Target, a putative thiamin/hydroxymethyl pyrimidine-binding YkoF domain from Bacillota: MREMAKGSIISCQLNFIPIGTEEYLSPIEEVLSLIKASGLEYTIGDMSTTLLGKPEKIFGLLAEINQSMSAADCNYTMTIVLSNLCGCE

Starting nanobody: QVKLQESGGGLVQPGGSLRLSCASSVPISIFATMGWYRQAPGKQRELVAGIKSDGSTNYADSVKGRFTISRDDAKNTVFLQMNSLTTEDTAVYYCNAILGLLAPRADYWGQGTQVTVSS

The predicted pose of the binder on its target:
């Protein structure tokens, strides 16, 4: 099944919630570092962080966040809202 | 723990200048927005100036052209340069930082520094 490239850009609204740790800033700093290194267009907002890019890169970043938290033995919850943009093409 | 420490307040004559500093105990690059608010006696706390992680700034109309917000990430510090001060600028000035990736978001506040403009 061939997929069209049209409409391949999606948005992701992300919040990150470390659980069961008083040292919550260290996981936050790591997540922000991964976002900044991802190559995705991003906006660090007052209420959330928004990512824009191809689904593969966004899902790859989310997987990388999970891997980093697992390596650090950090429990977390993430809230994720994905939306495909309505393209004219 | 996030701690914000303001400094640089004091007594100044009308037309004078002051520079406020807000030192953060953690890297300021983690915050979406840092800013300055002020509260005069009997008035509500109001935004004075904000600076985002990308360096973009915003100002209250009453201070545009007179105040400049800036940041130095290497020093974990945000500054407010206040020029051409008037008695209407007399207030306690508070530093604020917003961590928006966290849900619910966290707002951090300093204890405030008094600015008094008096002849």
């Amino acid at each position: 099944m061939r997929e069209m490239a049209k409409g391949s850009i999606i948005s992701c609204q992300l919040n990150f919630i470390p659980i069961g740790t008083e040292e919550y800033l260290s996981p936050i700093e790591e997540v922000l570092s991964l976002i900044k290194a991802s190559g995705l267009e991003y906006t660090i907002g007052d209420m959330s962080t928004t990512l824009l890019g191809k689904p593969e890169k966004i899902f790859g970043l989310l997987a990388e966040i999970n891997q980093s938290m697992s390596a650090a033995d950090c429990n977390y919850t993430m809230t994720i809202v994905l939306s495909n943009l309505c393209g004219c093409e | 723990q996030v701690k914000l420490q303001e400094s640089g307040g004091g007594l100044v004559q009308p037309g004078g200048s002051l520079r406020l500093s807000c030192a953060s105990s953690v890297p300021i690059s983690i915050f979406a927005t840092m800013g300055w608010y002020r509260q005069a006696p009997g008035k509500q706390r109001e935004l004075v100036a904000g600076i985002k992680s990308d360096g973009s700034t915003n100002y209250a109309d009453s201070v545009k052209g007179r105040f400049t917000i800036s940041r130095d990430d290497a020093k974990n510090t945000v500054f407010l340069q206040m020029n051409s001060l008037t008695t209407e600028d007399t207030a306690v000035y508070y530093c604020n930082a917003i961590l928006g990736l966290l849900a619910p978001r966290a707002d951090y506040w300093g204890q405030g520094t008094q600015v008094t403009v008096s002849s």

The site combined a helical face of the target, including Tyr24, Ile28, Val31, Leu32 and Lys36, with the Leu14 to Ile17 strand and the Ile44 to Thr49 stretch. The nanobody met it mainly through its CDR1 and CDR3 loops. Numbering is sequential along each chain rather than by an antibody scheme.

All structures and effects came from comparing predicted interfaces, and none was measured. Each trial mutated the nanobody and was judged against the incumbent, the best design up to that point.

## Trial 1

Thr33Gly in CDR1 accompanied Leu101Ile and Arg105Lys in CDR3. Thr33 had hydrogen-bonded to target Asp46, and Arg105 had rested on target Met47. Leu101 had sat among target Leu14, Asn15, Phe16, Ile28, Val31 and Leu32, with backbone hydrogen bonds to Asn15 and Phe16.

The variant's predicted interaction lost strength against the starting design, which remained the incumbent. No reliable pose emerged. Losing the threonine hydroxyl or moving the leucine's branch point could each have contributed.

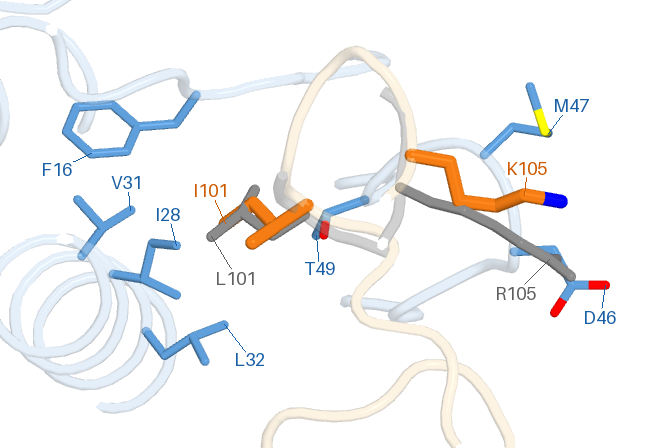
Leu101Ile and Arg105Lys with target Phe16, Ile28, Leu32 and Met47, showing old side chains in gray, new ones in orange and target residues in blue. In every panel, a dashed line is a polar contact in that particular model; a bond that most other predictions lack is treated as absent in the text.

## Trial 2

Ser53Met in CDR2 was paired with Ala106Glu in CDR3. Ser53 had only grazed target Ile44, and Ala106 had made no consistent contact.

With these introduced, the modelled complex was tighter, and the variant became the incumbent. Met53 packed against target Ile44, and Glu106 against target Tyr24. Binder Leu102 reached target Pro18, and binder Ala103 formed a backbone hydrogen bond with target Phe16, although binder Ile30 and Gly100 lost contacts. Both longer side chains probably covered surface their predecessors could hardly reach.

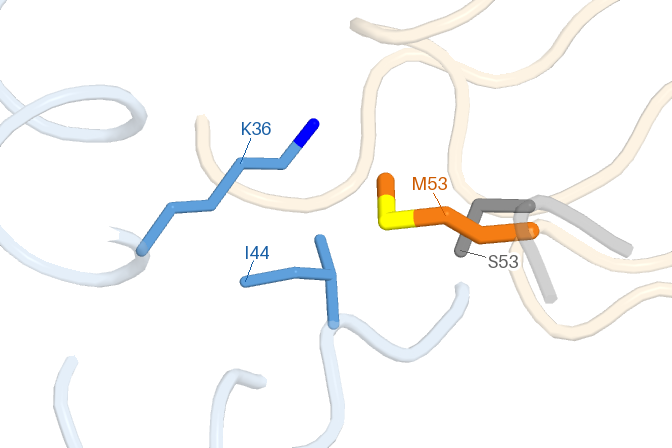
Ser53Met with target Lys36 and Ile44.

## Trial 3

Leu102Ile and Tyr108Trp both lay in CDR3. Leu102 had touched target Pro18, Tyr24 and Ile28, while Tyr108 had hydrogen-bonded to target Tyr24.

Judged against the incumbent, the pair conferred essentially no change in predicted binding and was not kept. Of those target contacts, Ile102 retained only Ile28, and Trp108 merely brushed Tyr24. Binder Leu101 traded target Ile28 for Thr49, and binder Ala103 lost its links to target Phe16 and Ile17. The lost contacts were apparently dispensable or compensated.

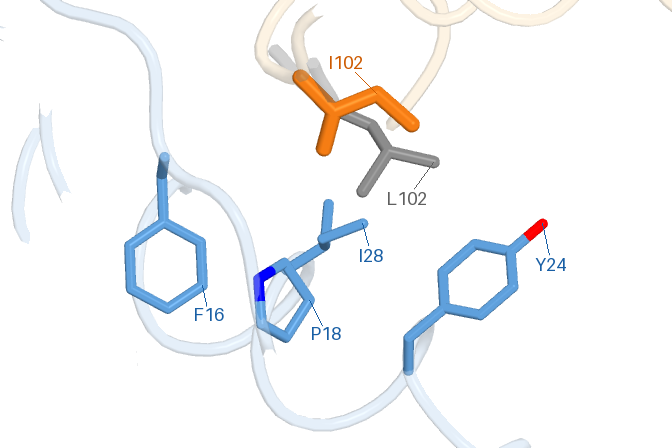
Leu102Ile with target Phe16, Pro18, Tyr24 and Ile28.

## Trial 4

Thr33Ile and Glu106Gln replaced the binder's hydrogen-bond partner for target Asp46 and a residue lying against target Tyr24.

With both present, the binder's hold was predicted to loosen, and the incumbent stayed. The variant could not be placed with confidence. Isoleucine keeps threonine's branching but offers a carboxylate no hydroxyl, a plausible cost, though the charge lost at binder position 106 may also have mattered.

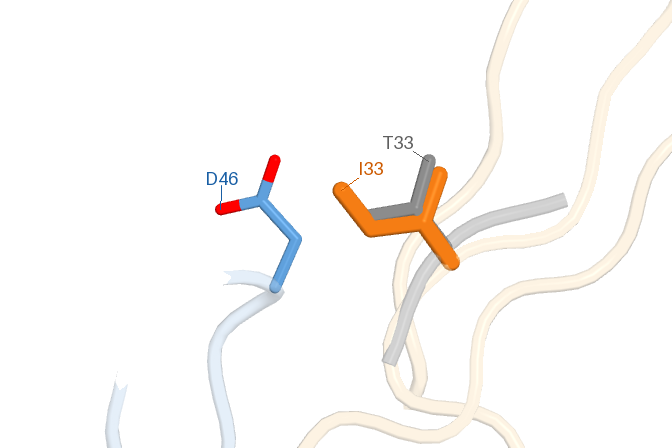
Thr33Ile with target Asp46.

## Trial 5

Ala32Ser in CDR1 came with Leu101Pro. Ala32 had packed on target Ile44 and Gly45. Leu101 had nestled among target Phe16, Ile28, Val31 and Leu32, its backbone bonded to that of Phe16.

The computed interaction lost strength, and the pair was dropped. Ser32 kept the alanine's contacts and added a hydrogen bond to target Asp46, but Pro101 packed only on target Ile44. Proline lacks both a backbone NH and leucine's reach, which probably outweighed the new bond.

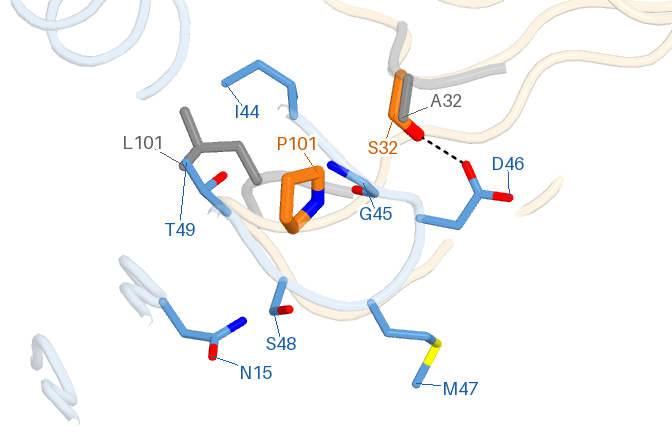
Leu101Pro and Ala32Ser with target Asn15 and the Ile44 to Thr49 stretch.

## Trial 6

Ala103Val and Glu106Tyr enlarged CDR3 side chains. Ala103 had lain against target Asn15 and Ile17 and bonded to the backbone of target Phe16. Glu106 had touched target Tyr24.

When these were introduced, the predicted complex was weaker, so neither was retained. No dependable pose was found. Valine may have crowded the target strand, or tyrosine may have fitted poorly where the flexible glutamate had been.

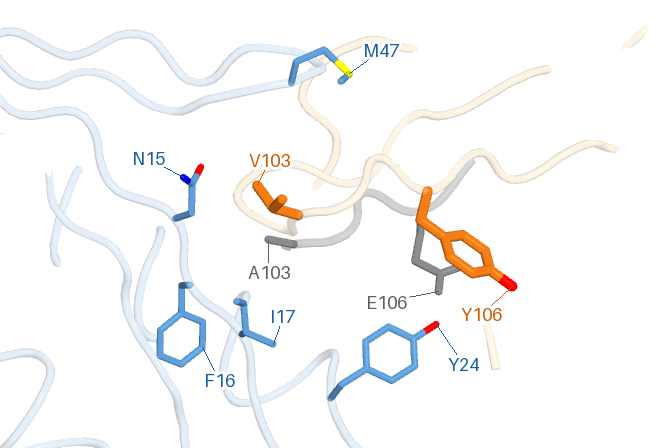
Ala103Val and Glu106Tyr with target Asn15, Phe16, Ile17 and Tyr24.

## Trial 7

Ser29Gln in CDR1 was combined with Leu101Gln. Ser29 had made only glancing contact with target Lys36, while Leu101 had occupied the pocket between target Phe16 and the helix.

Relative to the incumbent, the pair conferred greatly diminished predicted binding and was discarded. The pose was unresolved. A polar amide among hydrocarbon side chains would shed water without finding new partners, making Leu101Gln the likelier cause.

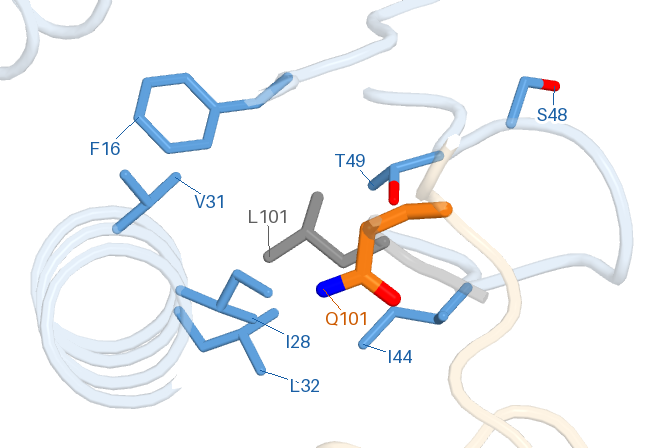
Leu101Gln with target Phe16, Ile28, Val31 and Leu32.

## Trial 8

Ala32Val and Thr33His altered neighbouring CDR1 residues, which had respectively packed on target Ile44 and Gly45 and hydrogen-bonded to target Asp46.

With these in place, the binder's hold was expected to loosen, and the incumbent stood. No trustworthy pose resulted. Both replacements were bulkier, so this close approach to the target may have left them too little room.

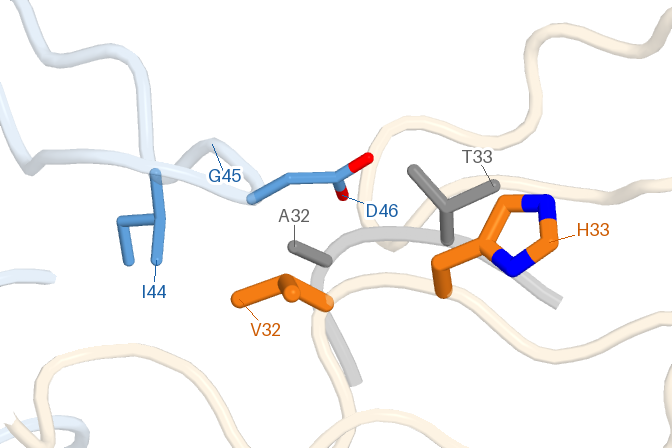
Ala32Val and Thr33His with target Ile44, Gly45 and Asp46.

## Trial 9

Ser29Asp and Leu101Ser changed the binder residue skimming target Lys36 and the one seated against target Phe16, Ile28, Val31 and Leu32.

The modelled interaction lost a great deal of strength, and the variant was set aside. It had no reliable pose. Aspartate could in principle pair with the lysine, but a small, polar serine would probably leave the hydrophobic pocket unfilled.

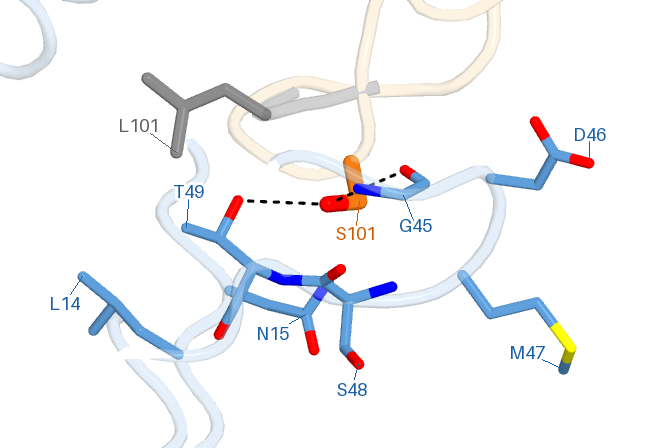
Leu101Ser with target Leu14, Asn15 and the Gly45 to Thr49 stretch.

## Trial 10

Met53Glu was paired with Leu99Ala in CDR3. Met53 had packed against target Ile44, and Leu99 against target Ile28.

With these introduced, the predicted complex was far weaker, leaving the incumbent unchanged. Its arrangement was too uncertain to interpret. One mutation put a charge beside an isoleucine and the other shortened a hydrophobic side chain, so either could have cost nonpolar packing.

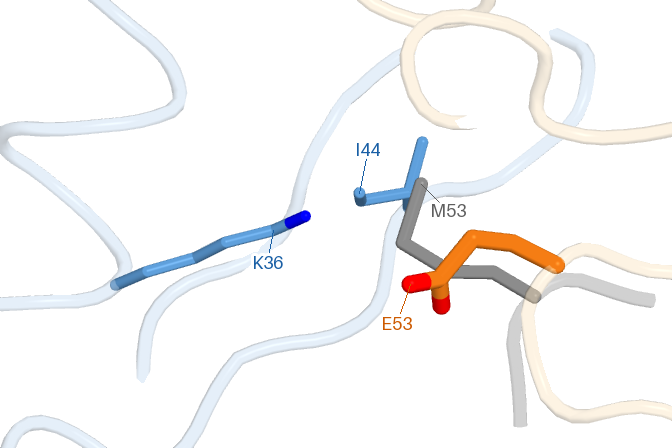
Met53Glu with target Lys36 and Ile44.

## Trial 11

Ile98Phe and Leu101Phe put aromatic rings into CDR3. Ile98 had rested on target Asp46, and Leu101 had filled the pocket beside target Phe16.

Judged against the incumbent, the pair sharply diminished computed binding and was not kept. No confident placement emerged. Both positions stayed hydrophobic, which suggested that the size or rigid shape of a ring was the difficulty in at least one.

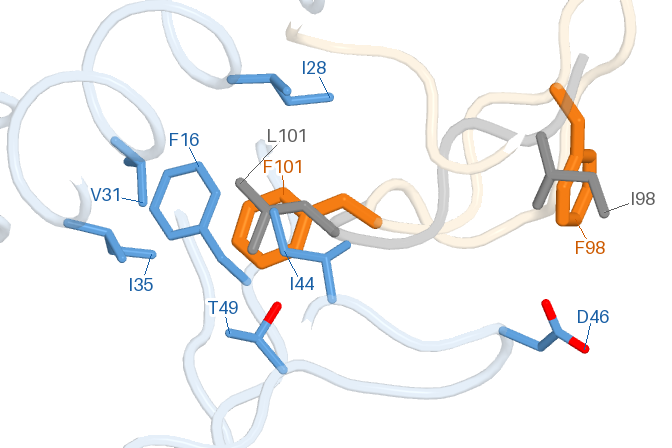
Leu101Phe and Ile98Phe with target Phe16, Ile28, Val31 and Asp46.

## Trial 12

Leu102Ile, Ala103Gly and Pro104Lys rewrote consecutive CDR3 residues. Leu102 had touched target Pro18, Tyr24 and Ile28, and Ala103 had engaged target Asn15, Phe16 and Ile17. Pro104 had no stable partner.

With all three present, the binder's hold was predicted to tighten, and this became the incumbent. Ile102 packed on target Ile28, the Gly103 backbone hydrogen-bonded to target Asn15, and Lys104 grazed target Asp46 and Met47. Farther away, binder Pro27 and Ile30 gained contact with target Glu29, and binder Met53 with target Lys36, while binder Val2 left target Leu25. Adding glycine and removing proline may have let the loop relax and the nanobody reseat, though no single mutation could be credited.

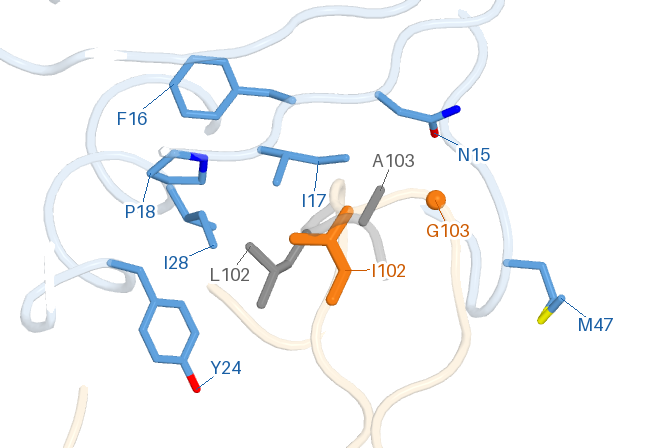
Leu102Ile and Ala103Gly with target Asn15, Phe16, Ile17, Tyr24 and Ile28.

## Trial 13

Ser29Glu came with Leu101Tyr. In the new incumbent, the Ser29 backbone had hydrogen-bonded to target Lys36, and Leu101 had touched target Phe16, Ile28, Val31, Leu32 and Thr49.

The predicted interaction lost much of its strength, and the pair was dropped. No credible pose was obtained. Glutamate could still have offered the backbone bond, so suspicion fell on tyrosine's bulk and hydroxyl in the pocket.

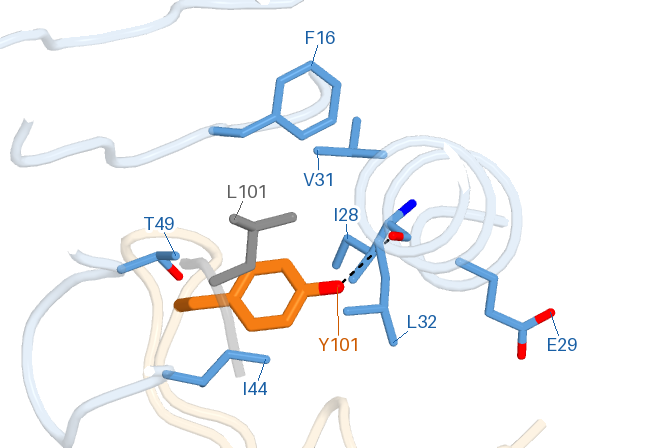
Leu101Tyr with target Phe16, Ile28, Val31, Leu32 and Thr49.

## Trial 14

Ala32Ser and Leu101Pro were tried on the updated incumbent, where Ala32 lay against target Ile44 and Gly45 and Leu101 occupied its pocket.

When they were introduced, the modelled complex was much weaker, and the incumbent stayed. Ser32 hydrogen-bonded to target Asp46 but left Ile44. Pro101 lay against target Met47, Ser48 and Thr49, without the backbone bond to Phe16, and binder Met53 lost target Lys36. As in trial 5, an added polar bond seemed unable to offset vacating the pocket.

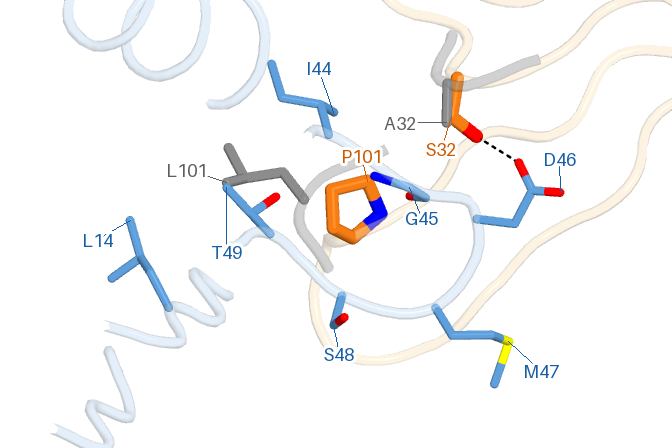
Leu101Pro and Ala32Ser with target Leu14 and the Ile44 to Thr49 stretch.

## Trial 15

Ala32Lys and Leu101Arg placed long, positive side chains where the binder had packed on target Ile44 and Gly45 and into the pocket beside target Phe16.

Against the incumbent, they conferred far poorer predicted binding and were rejected. The pose remained uncertain. Despite nearby target Asp46, burying charge and extra length in these close-fitting places was probably costly.

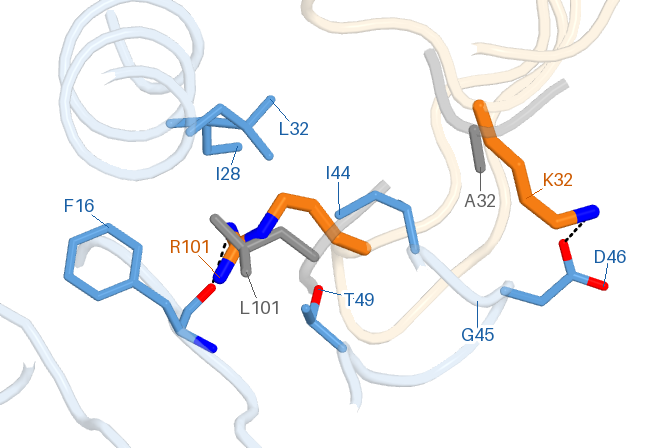
Leu101Arg and Ala32Lys with target Phe16, Ile28, Leu32, Ile44 and Asp46.

## Trial 16

Met53Asn accompanied Leu101Pro. Met53 had packed against target Lys36 and Ile44, while Leu101 had supplied pocket packing and the backbone bond to target Phe16.

With both present, the binder's hold was computed to loosen greatly, and neither was kept. There was no dependable pose. The shorter, polar asparagine may have added to the losses seen in earlier Pro101 variants.

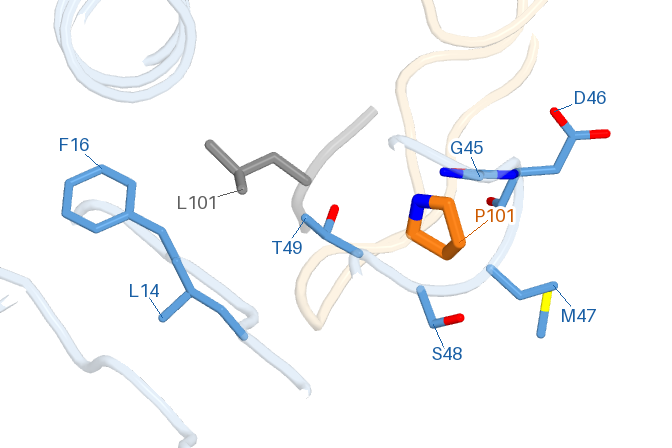
Leu101Pro laid onto the earlier design's pose, with target Leu14, Phe16 and the Gly45 to Thr49 stretch.

## Trial 17

Asp107Glu and Tyr108Trp changed the end of CDR3. Asp107 had no lasting target contact, and Tyr108 had hydrogen-bonded to target Tyr24.

The variant's predicted interaction gained strength, making it the incumbent. Glu107 still had no steady partner, and Trp108 only brushed target Tyr24, so the contacts did not explain the gain. Tyr108Trp had also appeared in the neutral trial 3, and its own contribution remained unknown.

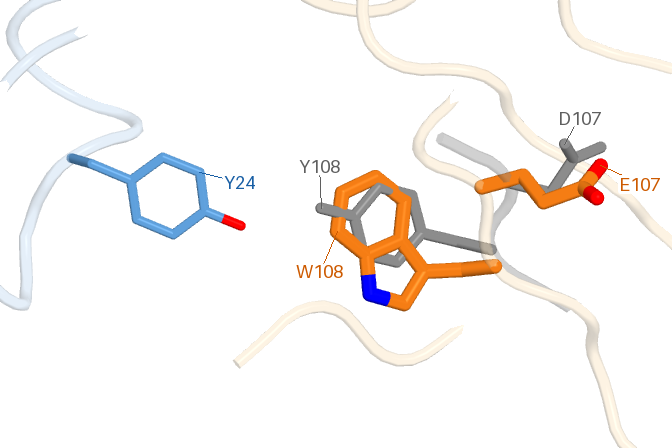
Tyr108Trp and Asp107Glu with target Tyr24.

## Trial 18

Ile30Asn in CDR1 was paired with Leu101Ile. Ile30 had lain along target Leu25, Glu29 and Leu32, and Leu101 had packed against target Phe16, Ile28, Val31, Leu32 and Thr49.

With these introduced, the predicted complex was far weaker, and the incumbent stood. Asn30 kept target Leu32 and hydrogen-bonded to target Lys36. Ile101 preserved the backbone bond to target Phe16 but packed only on Leu32. Binder Met53 also lost target Leu32 and Lys36, while binder Gly100 gained a backbone bond to target Ser48. New hydrogen bonds apparently could not replace the lost packing, and isoleucine, branching nearer the backbone, seemed to fill the pocket poorly.

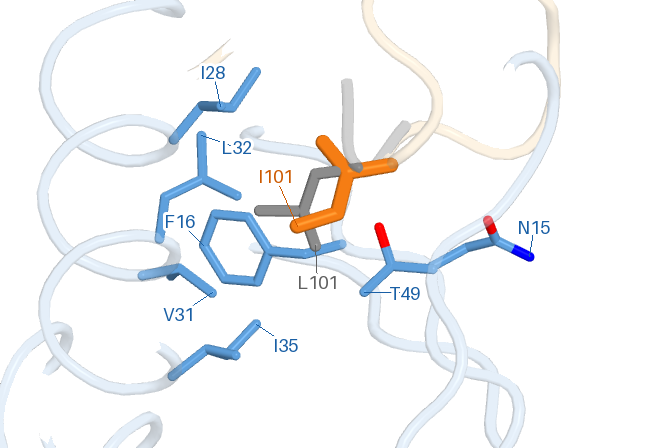
Leu101Ile with target Phe16, Ile28, Val31, Leu32 and Thr49.

## The resulting design

The best design overall came from trial 17: QVKLQESGGGLVQPGGSLRLSCASSVPISIFATMGWYRQAPGKQRELVAGIKMDGSTNYADSVKGRFTISRDDAKNTVFLQMNSLTTEDTAVYYCNAILGLIGKREEWWGQGTQVTVSS

It carried Ser53Met, Leu102Ile, Ala103Gly, Pro104Lys, Ala106Glu, Asp107Glu and Tyr108Trp. Its predicted binding was far better than that of the start, though the modelled interface was only moderately confident.

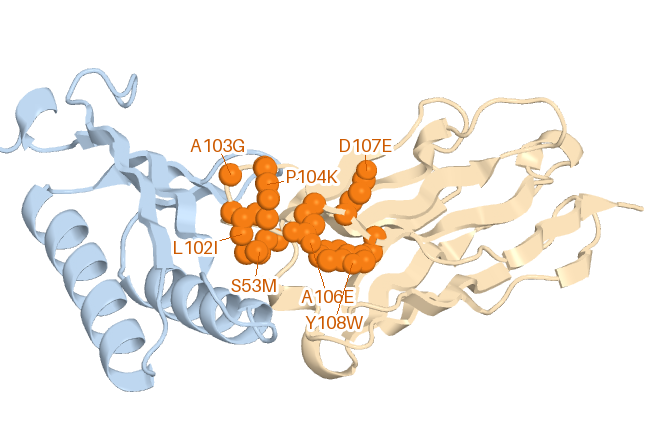
The whole final complex, with the target pale blue, the binder pale orange and side chains that differ from the start as orange spheres.

## What the target wants

Mutations always came in groups, so preferences at single positions were inferences. Above all, the predictions favored leucine at binder position 101, packed among target Phe16, Ile28, Val31, Leu32 and Thr49 and bonded to the Phe16 backbone. Every variant replacing it fared worse, whether with a polar, charged or aromatic residue, proline or even isoleucine.

Around that anchor, they favored hydrophobic binder side chains: Ile30, Leu99 and Ile102 on the target helix, and Met53 across target Leu32, Lys36 and Ile44. Target Asp46 was met by a hydrogen bond from binder Thr33, a salt bridge from Arg105 and packing from Ile98. Binder Glu106 hydrogen-bonded to target Tyr24. Small residues suited binder positions 32 and 103, and a more flexible CDR3 at 103 and 104 may have helped.

The predictions disfavored extra bulk beside the target's Ile44 to Asp46 stretch, losing the binder's Thr33 hydroxyl, and trading hydrophobic packing for charge or added hydrogen bonds.